# An antibody against a Sphingomonas DUF3489 protein

The target was a DUF3489 domain-containing protein from Sphingomonas: MTNPSTSTGTGKPTRKSKASKSPDASSRNGPADPKQPSKQDRLAAMLLRDDGATLDHMVESTGWLPHTVRAALTGLKKKGYGITSDKVDGLRTYRAVAPK

The starting binder was an antibody Fv: VH: EVQLVESGPALVKPTQTLTLTCSFSGFSLSTSGVEVSWIRQPPGKALEWLALIYSTKKKDYITYSSSLKTRLTISKDTSKSQVVLTMTNMDPVDTATYYCARYGEDEEDDIDFIDLWGRGTLVTVSS VL: QPVLTQPPSASGTPGQRVTISCSGSSSFTDDIYVSWYQQVPGTAPKLLIYGNNKRASGVPDRFSGSKSATSASLAISGLQSEDEADYYCAASDTGPDAADVFGGGTKLTVL

Predicted structure:
Amino acid sequence: MTNPSTSTGTGKPTRKSKASKSPDASSRNGPADPKQPSKQDRLAAMLLRDDGATLDHMVESTGWLPHTVRAALTGLKKKGYGITSDKVDGLRTYRAVAPK
Amino acid sequence: EVQLVESGPALVKPTQTLTLTCSFSGFSLSTSGVEVSWIRQPPGKALEWLALIYSTKKKDYITYSSSLKTRLTISKDTSKSQVVLTMTNMDPVDTATYYCARYGEDEEDDIDFIDLWGRGTLVTVSS
Amino acid sequence: QPVLTQPPSASGTPGQRVTISCSGSSSFTDDIYVSWYQQVPGTAPKLLIYGNNKRASGVPDRFSGSKSATSASLAISGLQSEDEADYYCAASDTGPDAADVFGGGTKLTVL
Repeated sequence: MTNPSTSTGTGKPTRKSKASKSPDASSRNGPADPKQPSKQDRLAAMLLRDDGATLDHMVESTGWLPHTVRAALTGLKKKGYGITSDKVDGLRTYRAVAPK
Repeated sequence: EVQLVESGPALVKPTQTLTLTCSFSGFSLSTSGVEVSWIRQPPGKALEWLALIYSTKKKDYITYSSSLKTRLTISKDTSKSQVVLTMTNMDPVDTATYYCARYGEDEEDDIDFIDLWGRGTLVTVSS
Repeated sequence: QPVLTQPPSASGTPGQRVTISCSGSSSFTDDIYVSWYQQVPGTAPKLLIYGNNKRASGVPDRFSGSKSATSASLAISGLQSEDEADYYCAASDTGPDAADVFGGGTKLTVL
């Protein structure tokens, strides 16, 4: 059951979430600028929305490979976020609940 | 039945470029971002990871073994359901079985692991 | 890139418990997950354990895994002759150029 997919270079439209549009190149290896959210903060913002995010969305927003995105999710769990996921129409979608 | 099948030459000469193809059947490269690695194993020796590609519908995200990165190129051809590895300047020490492998999806999806290996293809580099 | 070190060999008799260690050249932080693969000679590797301690589908309960800050361990209880194989740990680097790393492998002999 192979469905070759044409990768056309056009990705799924991003939601209107500000975190999904933040330029990753503006972040430095050192401390982030005081007013700029970190990549992890942008992930949290994406996940707190009702739509949540897929792994593709998080990879596209951060430029991180899945290993690094998954490490960041572990970091959010340690900060008290409730991270869950489920499949919506066969596509795993992640969501978060803010720490209490 | 989900399968990965490696293909390529069984024998290459030193300095030649190796091209290996990983063909997928039983799942789509486009339905949820697919993550694939190439791994090799010289006869009687340990597994060595080579390269990884994760493809979204927008672009490919790629990383290579730091020691081999100047010799490796990985790409995806979704129209053929294939991932391709190219390795330049082959040498007898590169004789190995080459595997492609797919990363798994589990219920939590915050954990990386390989859930499916191809059967491997032996590439011998003549002396 | 981290290095994962395993003993080159291990052995046990049927029914015993055997452990195989996997030590990292750097600490195993909470965001690093270890997996274990079994390779029967002449075959491709097969997943046993992922996420430090989760068994892959179809893997018997006698296989278990754990991770500490300095090492990971695969334990096989009730050792059986078909457990004779090579065992590899693996982990992912979570840095910007994320990469997978395999241990050197452990040949398990069932005496």

The site ran from a helix bearing Asp56, Val59 and Glu60, through Leu65, to a second helix spanning Pro66 to Lys78. Arg92 and Tyr94 lay on a nearby strand. Binder residues carry H: or L: for the heavy or light chain, numbered sequentially along each, and target residues have no prefix. All structures and effects on binding here were computed, not measured.

## CDR-H3, CDR-H2 and the light chain

The first variant put alanine in place of H:Glu105, which formed a salt bridge with Arg92. It was expected to be a stronger binder than the start, and was kept. The alanine only grazed Arg70, but the pose shifted: H:Glu107 packed on Arg92, and H:Asp110 gained a salt bridge with Arg70. Three acidic residues had originally paired with Arg92, so one may have been surplus.

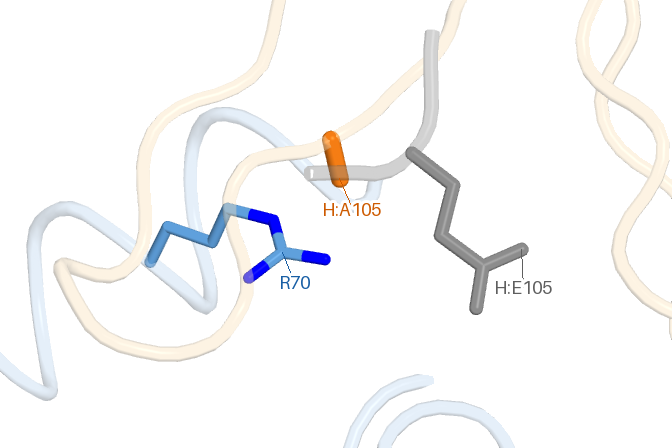
Alanine in place of H:Glu105 near Arg70, with the old binder laid onto the new pose; in close-ups the old side chain is gray, the new one orange and the target's residues blue. These views use one predicted model apiece and draw its polar contacts as dashes; the discussion ignores those that don't recur across predictions.

Next came serine in place of H:Lys58, which rested against Glu60, and leucine in place of H:Asp110, which had salt bridges to Arg70 and Lys77. The pair was predicted to make a stronger binder and became the best design so far. The serine hydrogen-bonded to Glu60, the leucine packed on Arg70 and Leu73, and H:Glu107 gained a hydrogen bond to Tyr94. Nonpolar packing can outweigh exposed salt bridges, which compete with water, but either mutation could have supplied the gain.

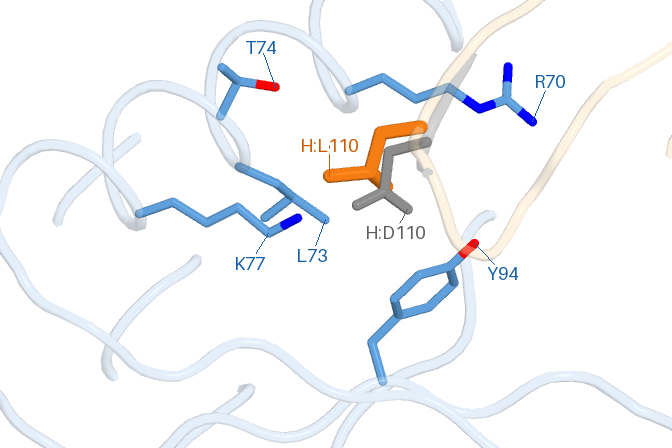
Leucine in place of H:Asp110, with Arg70, Leu73, Thr74, Lys77 and Tyr94.

Histidine was then tried in place of H:Thr56, which packed on Asp56 and Glu60 and hydrogen-bonded to the latter. With it came serine in place of L:Pro96, which brushed Trp64. A much weaker binder was expected. The histidine bonded to Asp56 instead, the new serine skimmed Thr68, and H:Ser58 and H:Tyr61 lost hold of Glu60. The ring may have been too bulky for this spot, though removing the proline could also have mattered.

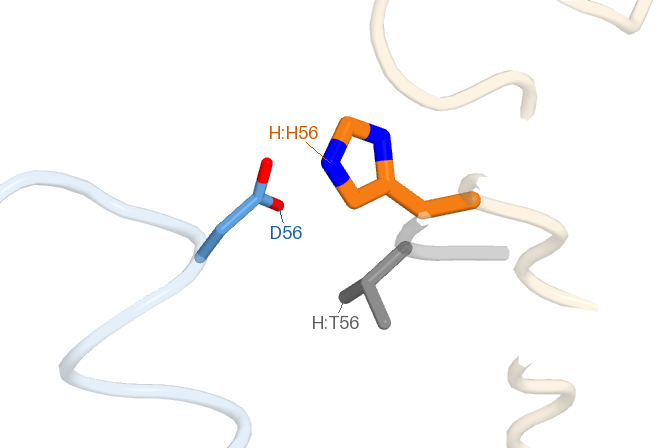
Histidine in place of H:Thr56 beside Asp56, with the old binder laid onto the new pose.

Another variant had glutamine in place of H:Glu107, which touched Arg92 and Tyr94, and methionine in place of H:Leu110, which lay on Arg70 and Leu73. It was expected to be a weaker binder. In a shifted pose, the methionine extended its packing to Tyr94, while the glutamine made a backbone hydrogen bond to Tyr94 and left Arg92. Losing the negative charge near that arginine may have cost more than any extra packing returned.

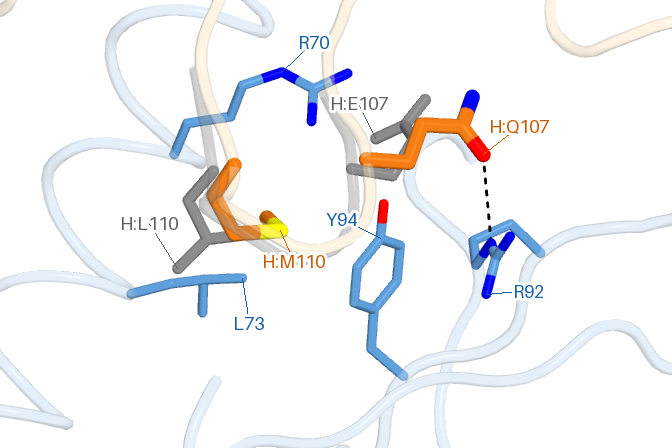
Methionine in place of H:Leu110 and glutamine in place of H:Glu107, with Arg70, Leu73, Arg92 and Tyr94, the old binder laid onto the new pose.

Serine in place of L:Asn53 altered a CDR-L2 residue with no consistent target contact. Predicted binding was about the same, and the mutation was not kept. The serine made no consistent contact either, which probably explains why so little changed.

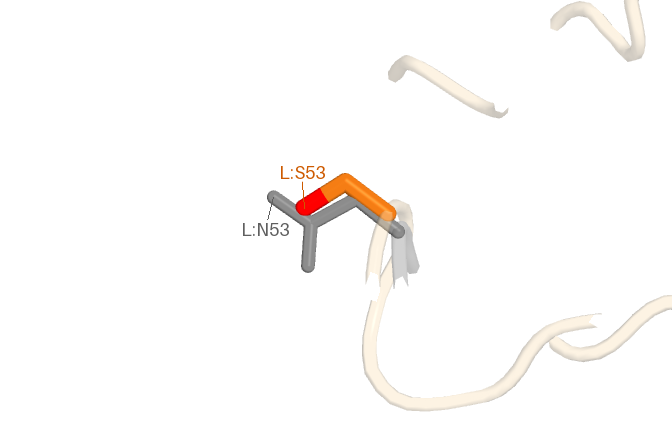
Serine in place of L:Asn53, with no target residue close enough to draw.

Histidine in place of H:Thr56, the partner of Asp56 and Glu60, was next combined with histidine in place of L:Ser92, which packed on His67. This variant was expected to be a far weaker binder. L:His92 still met His67, but the pose moved, H:His56 again favored Asp56 over Glu60, and H:Ser32 and H:Ser58 lost their hydrogen bonds to those two acids. Two large setbacks now shared H:His56, making it the likely cause, although it was never tested alone.

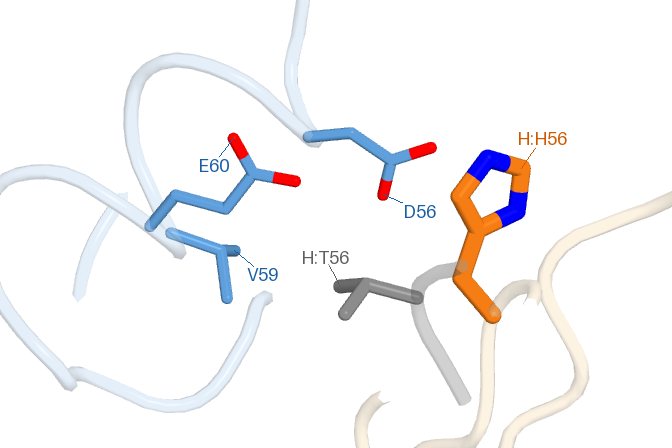
Histidine in place of H:Thr56, with Asp56, Val59 and Glu60.

## Around Pro66, His67 and Arg92

H:Tyr54 hydrogen-bonded to Asp56 and packed on Asp56, Val59 and Pro66. With isoleucine in its place, the design was expected to be a much weaker binder. No reliable pose emerged, so there were no new contacts to interpret. Presumably a short, branched side chain could not replace a flat ring spanning both helices, nor the hydroxyl at its tip.

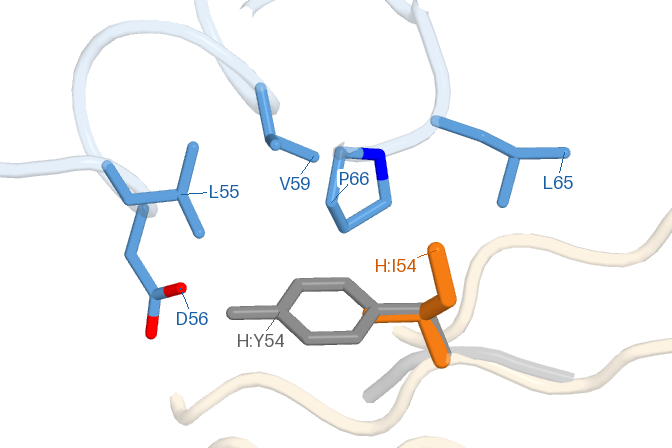
Isoleucine in place of H:Tyr54, laid onto the earlier design's pose, with Leu55, Asp56, Val59, Leu65 and Pro66.

Aspartate was then put in place of H:Glu107, which packed on Arg92 and hydrogen-bonded to Tyr94. The expectation was an equally strong binder, so the glutamate stayed. The aspartate preserved both contacts and added salt bridges to Arg70 and Arg92. Either acid seemed to suit this basic patch, and extra salt bridges brought no evident benefit.

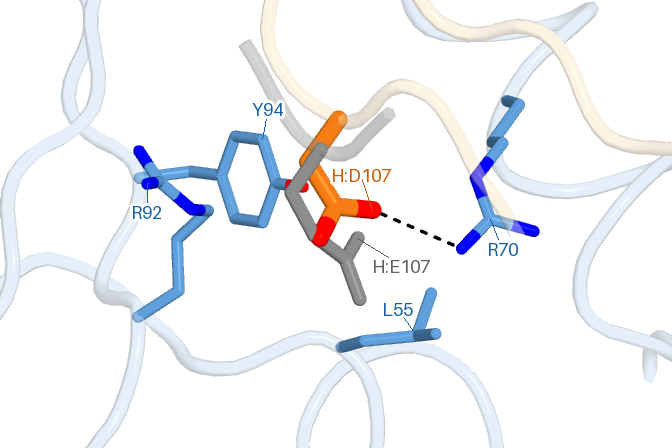
Aspartate in place of H:Glu107, with Leu55, Arg70, Arg92 and Tyr94.

A light-chain variant carried isoleucine in place of L:Lys54, which had no regular contact with the target, and threonine in place of L:Ser92, which lay against His67. It was predicted to be neither a stronger nor a weaker binder, and was set aside. The isoleucine found no regular partner, and the threonine packed on His67 as before. One added methyl group apparently made little difference there.

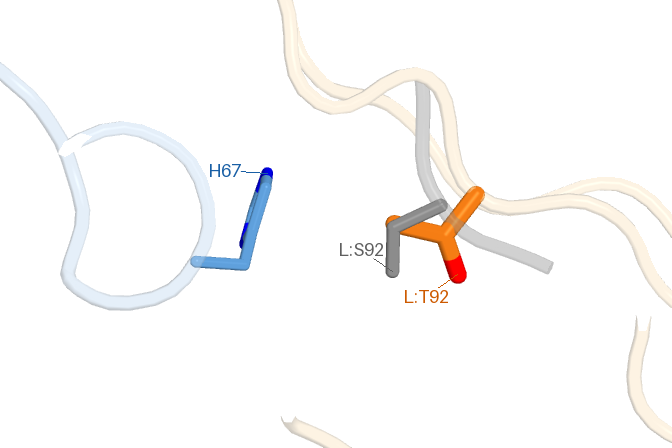
Threonine in place of L:Ser92 beside His67.

Then came tyrosine in place of H:Glu35, which packed on Pro66, and arginine in place of H:Ile111, which just reached Arg70. The result was expected to be a far weaker binder. Both new residues kept those contacts, but H:Ser32 lost Asp56, H:Tyr61 lost Glu60 and H:Glu107 lost its bond to Tyr94. Crowding by the tyrosine, or repulsion between the two arginines, might have unsettled the interface.

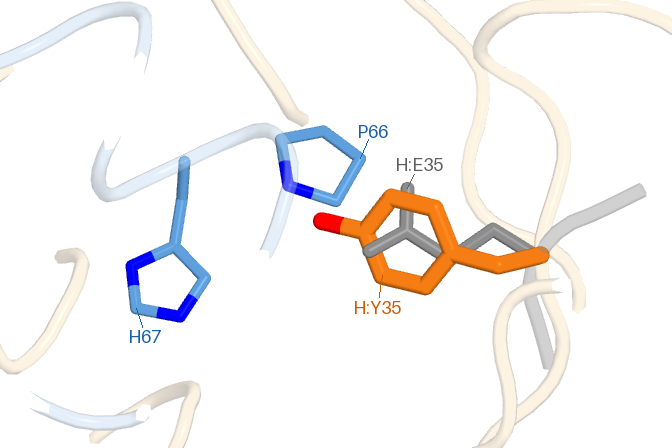
Tyrosine in place of H:Glu35, with Pro66 and His67, the old binder laid onto the new pose.

## The Asp56–Glu60 face and its neighbors

H:Thr56 and H:Ser58 both hydrogen-bonded to Glu60. A variant put glutamine in place of the threonine and alanine in place of the serine. Here the prediction was a much weaker binder. The glutamine bonded to the side chain and backbone of Asp56, the alanine had no lasting contact, and H:Tyr61 came off Glu60. New bonds to Asp56 apparently could not make up for releasing Glu60.

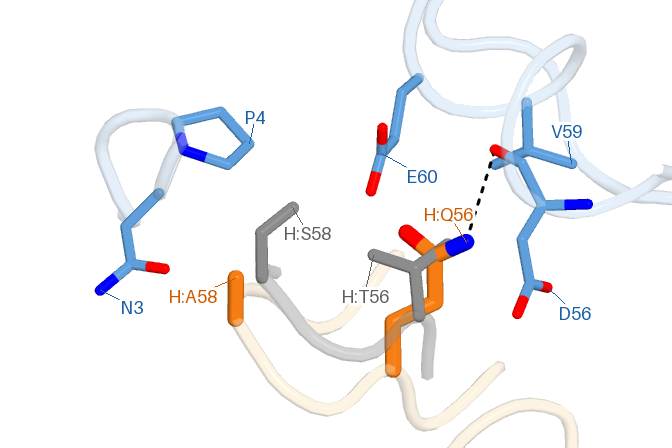
Glutamine in place of H:Thr56 and alanine in place of H:Ser58, with Asn3, Pro4, Asp56, Val59 and Glu60, the old binder laid onto the new pose.

Phenylalanine in place of H:Tyr54, which touched Asp56, Val59 and Pro66, was paired with tyrosine in place of H:Glu107, the contact for Arg92 and Tyr94. A weaker binder was expected. The phenylalanine packed on Leu55, Val59 and Pro66 but could not hydrogen-bond to Asp56. The new tyrosine stayed on Arg92 without the bond to Tyr94. Keeping a ring at H:54 may explain why the drop was milder than with isoleucine, while either lost bond could account for the drop itself.

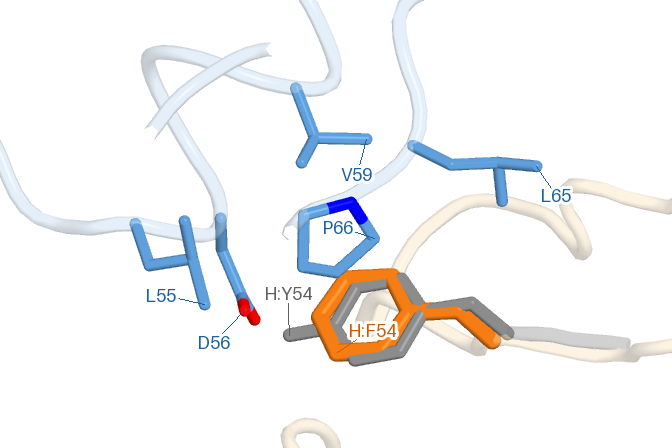
Phenylalanine in place of H:Tyr54, with Leu55, Asp56, Val59, Leu65 and Pro66.

The next variant had histidine in place of L:Tyr33, which grazed Thr74, and phenylalanine in place of L:Ser92, which packed on His67. Expected to be a stronger binder, it took over as the best design so far. L:His33 made no steady contact, while the phenylalanine packed on His67. That target residue also gained a hydrogen bond from H:Glu35 and packing from H:Tyr103, and L:Thr94 moved from Ala71 to Thr68. A snugger enclosure of His67 was a plausible reason, though the two mutations were not separated.

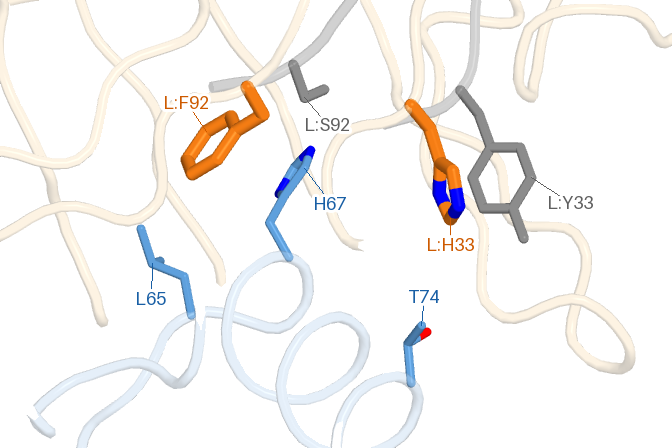
Phenylalanine in place of L:Ser92 and histidine in place of L:Tyr33, with Leu65, His67 and Thr74.

On this design, valine went in place of H:Thr56, which packed on Asp56, Val59 and Glu60 and bonded to Glu60. Phenylalanine went in place of H:Tyr103, which touched His67. Removing the two hydroxyls was expected to give a weaker binder. The valine kept the packing without the hydrogen bond, and the phenylalanine drifted off His67. The pose shifted, and H:Ser58 lost its bond to Glu60, although H:Lys57 gained a salt bridge there. Threonine's shape alone may not have been enough, but the loss at His67 could also have contributed.

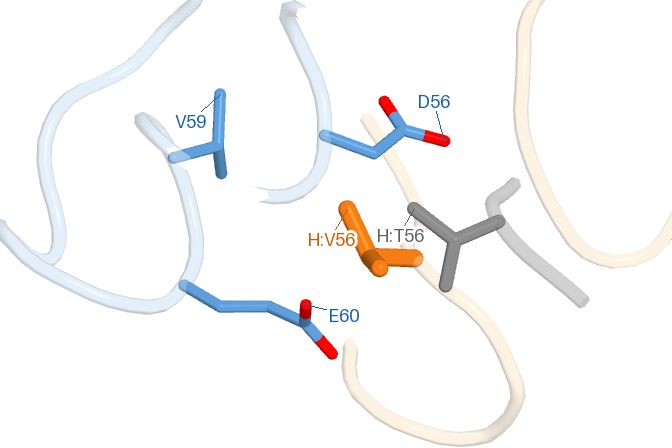
Valine in place of H:Thr56, with Asp56, Val59 and Glu60.

Tryptophan in place of H:Ser58, which bonded to Glu60, came with glutamate in place of H:Asp112, which packed on His67 and formed a salt bridge with Arg70. This variant was predicted to be a weaker binder. The tryptophan lay on Asp56 and His57, and the glutamate kept the salt bridge while reaching Pro66 and the backbone of His67. However, H:Thr56 left Glu60 and H:Glu35 lost its bond to His67. The larger side chains probably made their contacts by displacing the pose.

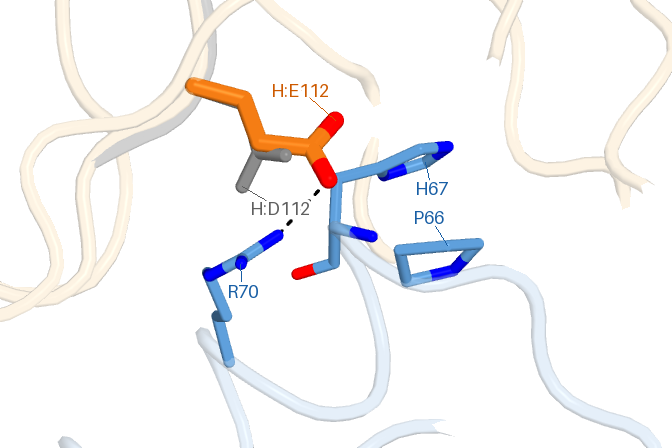
Glutamate in place of H:Asp112, with Pro66, His67 and Arg70, the old binder laid onto the new pose.

Glutamate was also tried in place of H:Tyr54, the ring against Asp56, Val59 and Pro66. That design was expected to be a much weaker binder. In an altered pose, the glutamate stayed on Pro66 but turned to bond with His67, while H:Glu35 lost both residues and H:Leu52 lost Leu65. An acid was probably a poor match for a nonpolar patch bordered by Asp56.

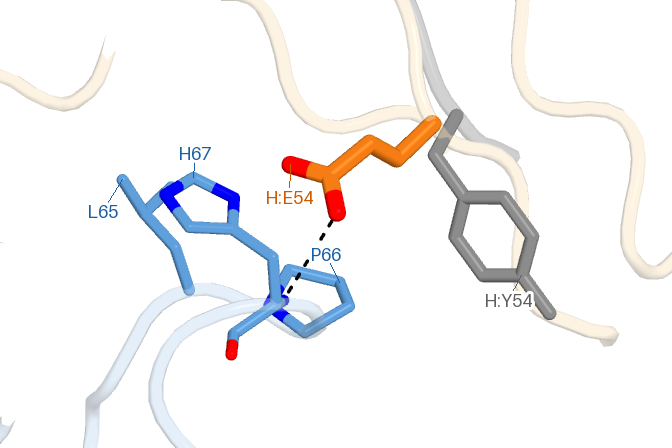
Glutamate in place of H:Tyr54, with Leu65, Pro66 and His67, the old binder laid onto the new pose.

## What the target wants from a binder

The best design overall carried H:Ser58, H:Ala105, H:Leu110, L:His33 and L:Phe92. It had a confidently modelled interface and was expected to be a far stronger binder than the start: VH: EVQLVESGPALVKPTQTLTLTCSFSGFSLSTSGVEVSWIRQPPGKALEWLALIYSTKSKDYITYSSSLKTRLTISKDTSKSQVVLTMTNMDPVDTATYYCARYGADEEDLIDFIDLWGRGTLVTVSS VL: QPVLTQPPSASGTPGQRVTISCSGSSSFTDDIHVSWYQQVPGTAPKLLIYGNNKRASGVPDRFSGSKSATSASLAISGLQSEDEADYYCAAFDTGPDAADVFGGGTKLTVL

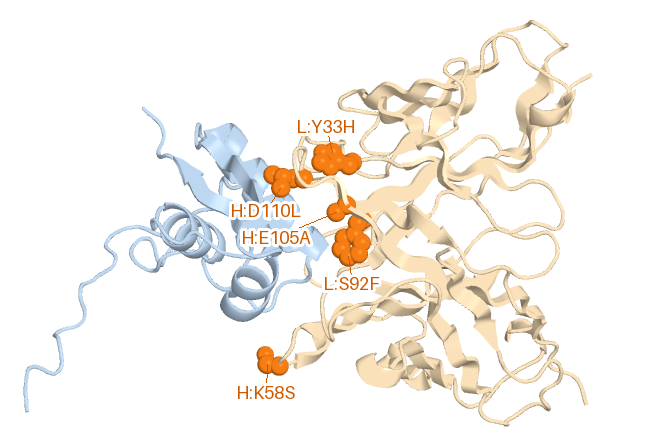
The final complex, with the target pale blue, the binder pale orange and side chains that differ from the start as orange spheres.

The predictions favored tyrosine at H:54, with its ring on Val59 and Pro66 and a hydrogen bond to Asp56. Beside it, they favored small hydroxyl side chains at H:56 and H:58 to hold Glu60. Around His67, the preferred set was H:Glu35, H:Tyr103, H:Asp112 and L:Phe92, with H:Asp112 also pairing with Arg70. Toward Leu73 and Arg92, they favored leucine at H:110, either acid at H:107 and alanine over glutamate at H:105. Many of these preferences rested on paired mutations, so the individual contributions remained uncertain.

The changes to avoid, on these predictions, were removing the ring at H:54, adding bulk at H:56 or H:58, and giving up the hydrogen bonds to Glu60. New contacts were no guarantee of better predicted binding, especially when they displaced those already in place.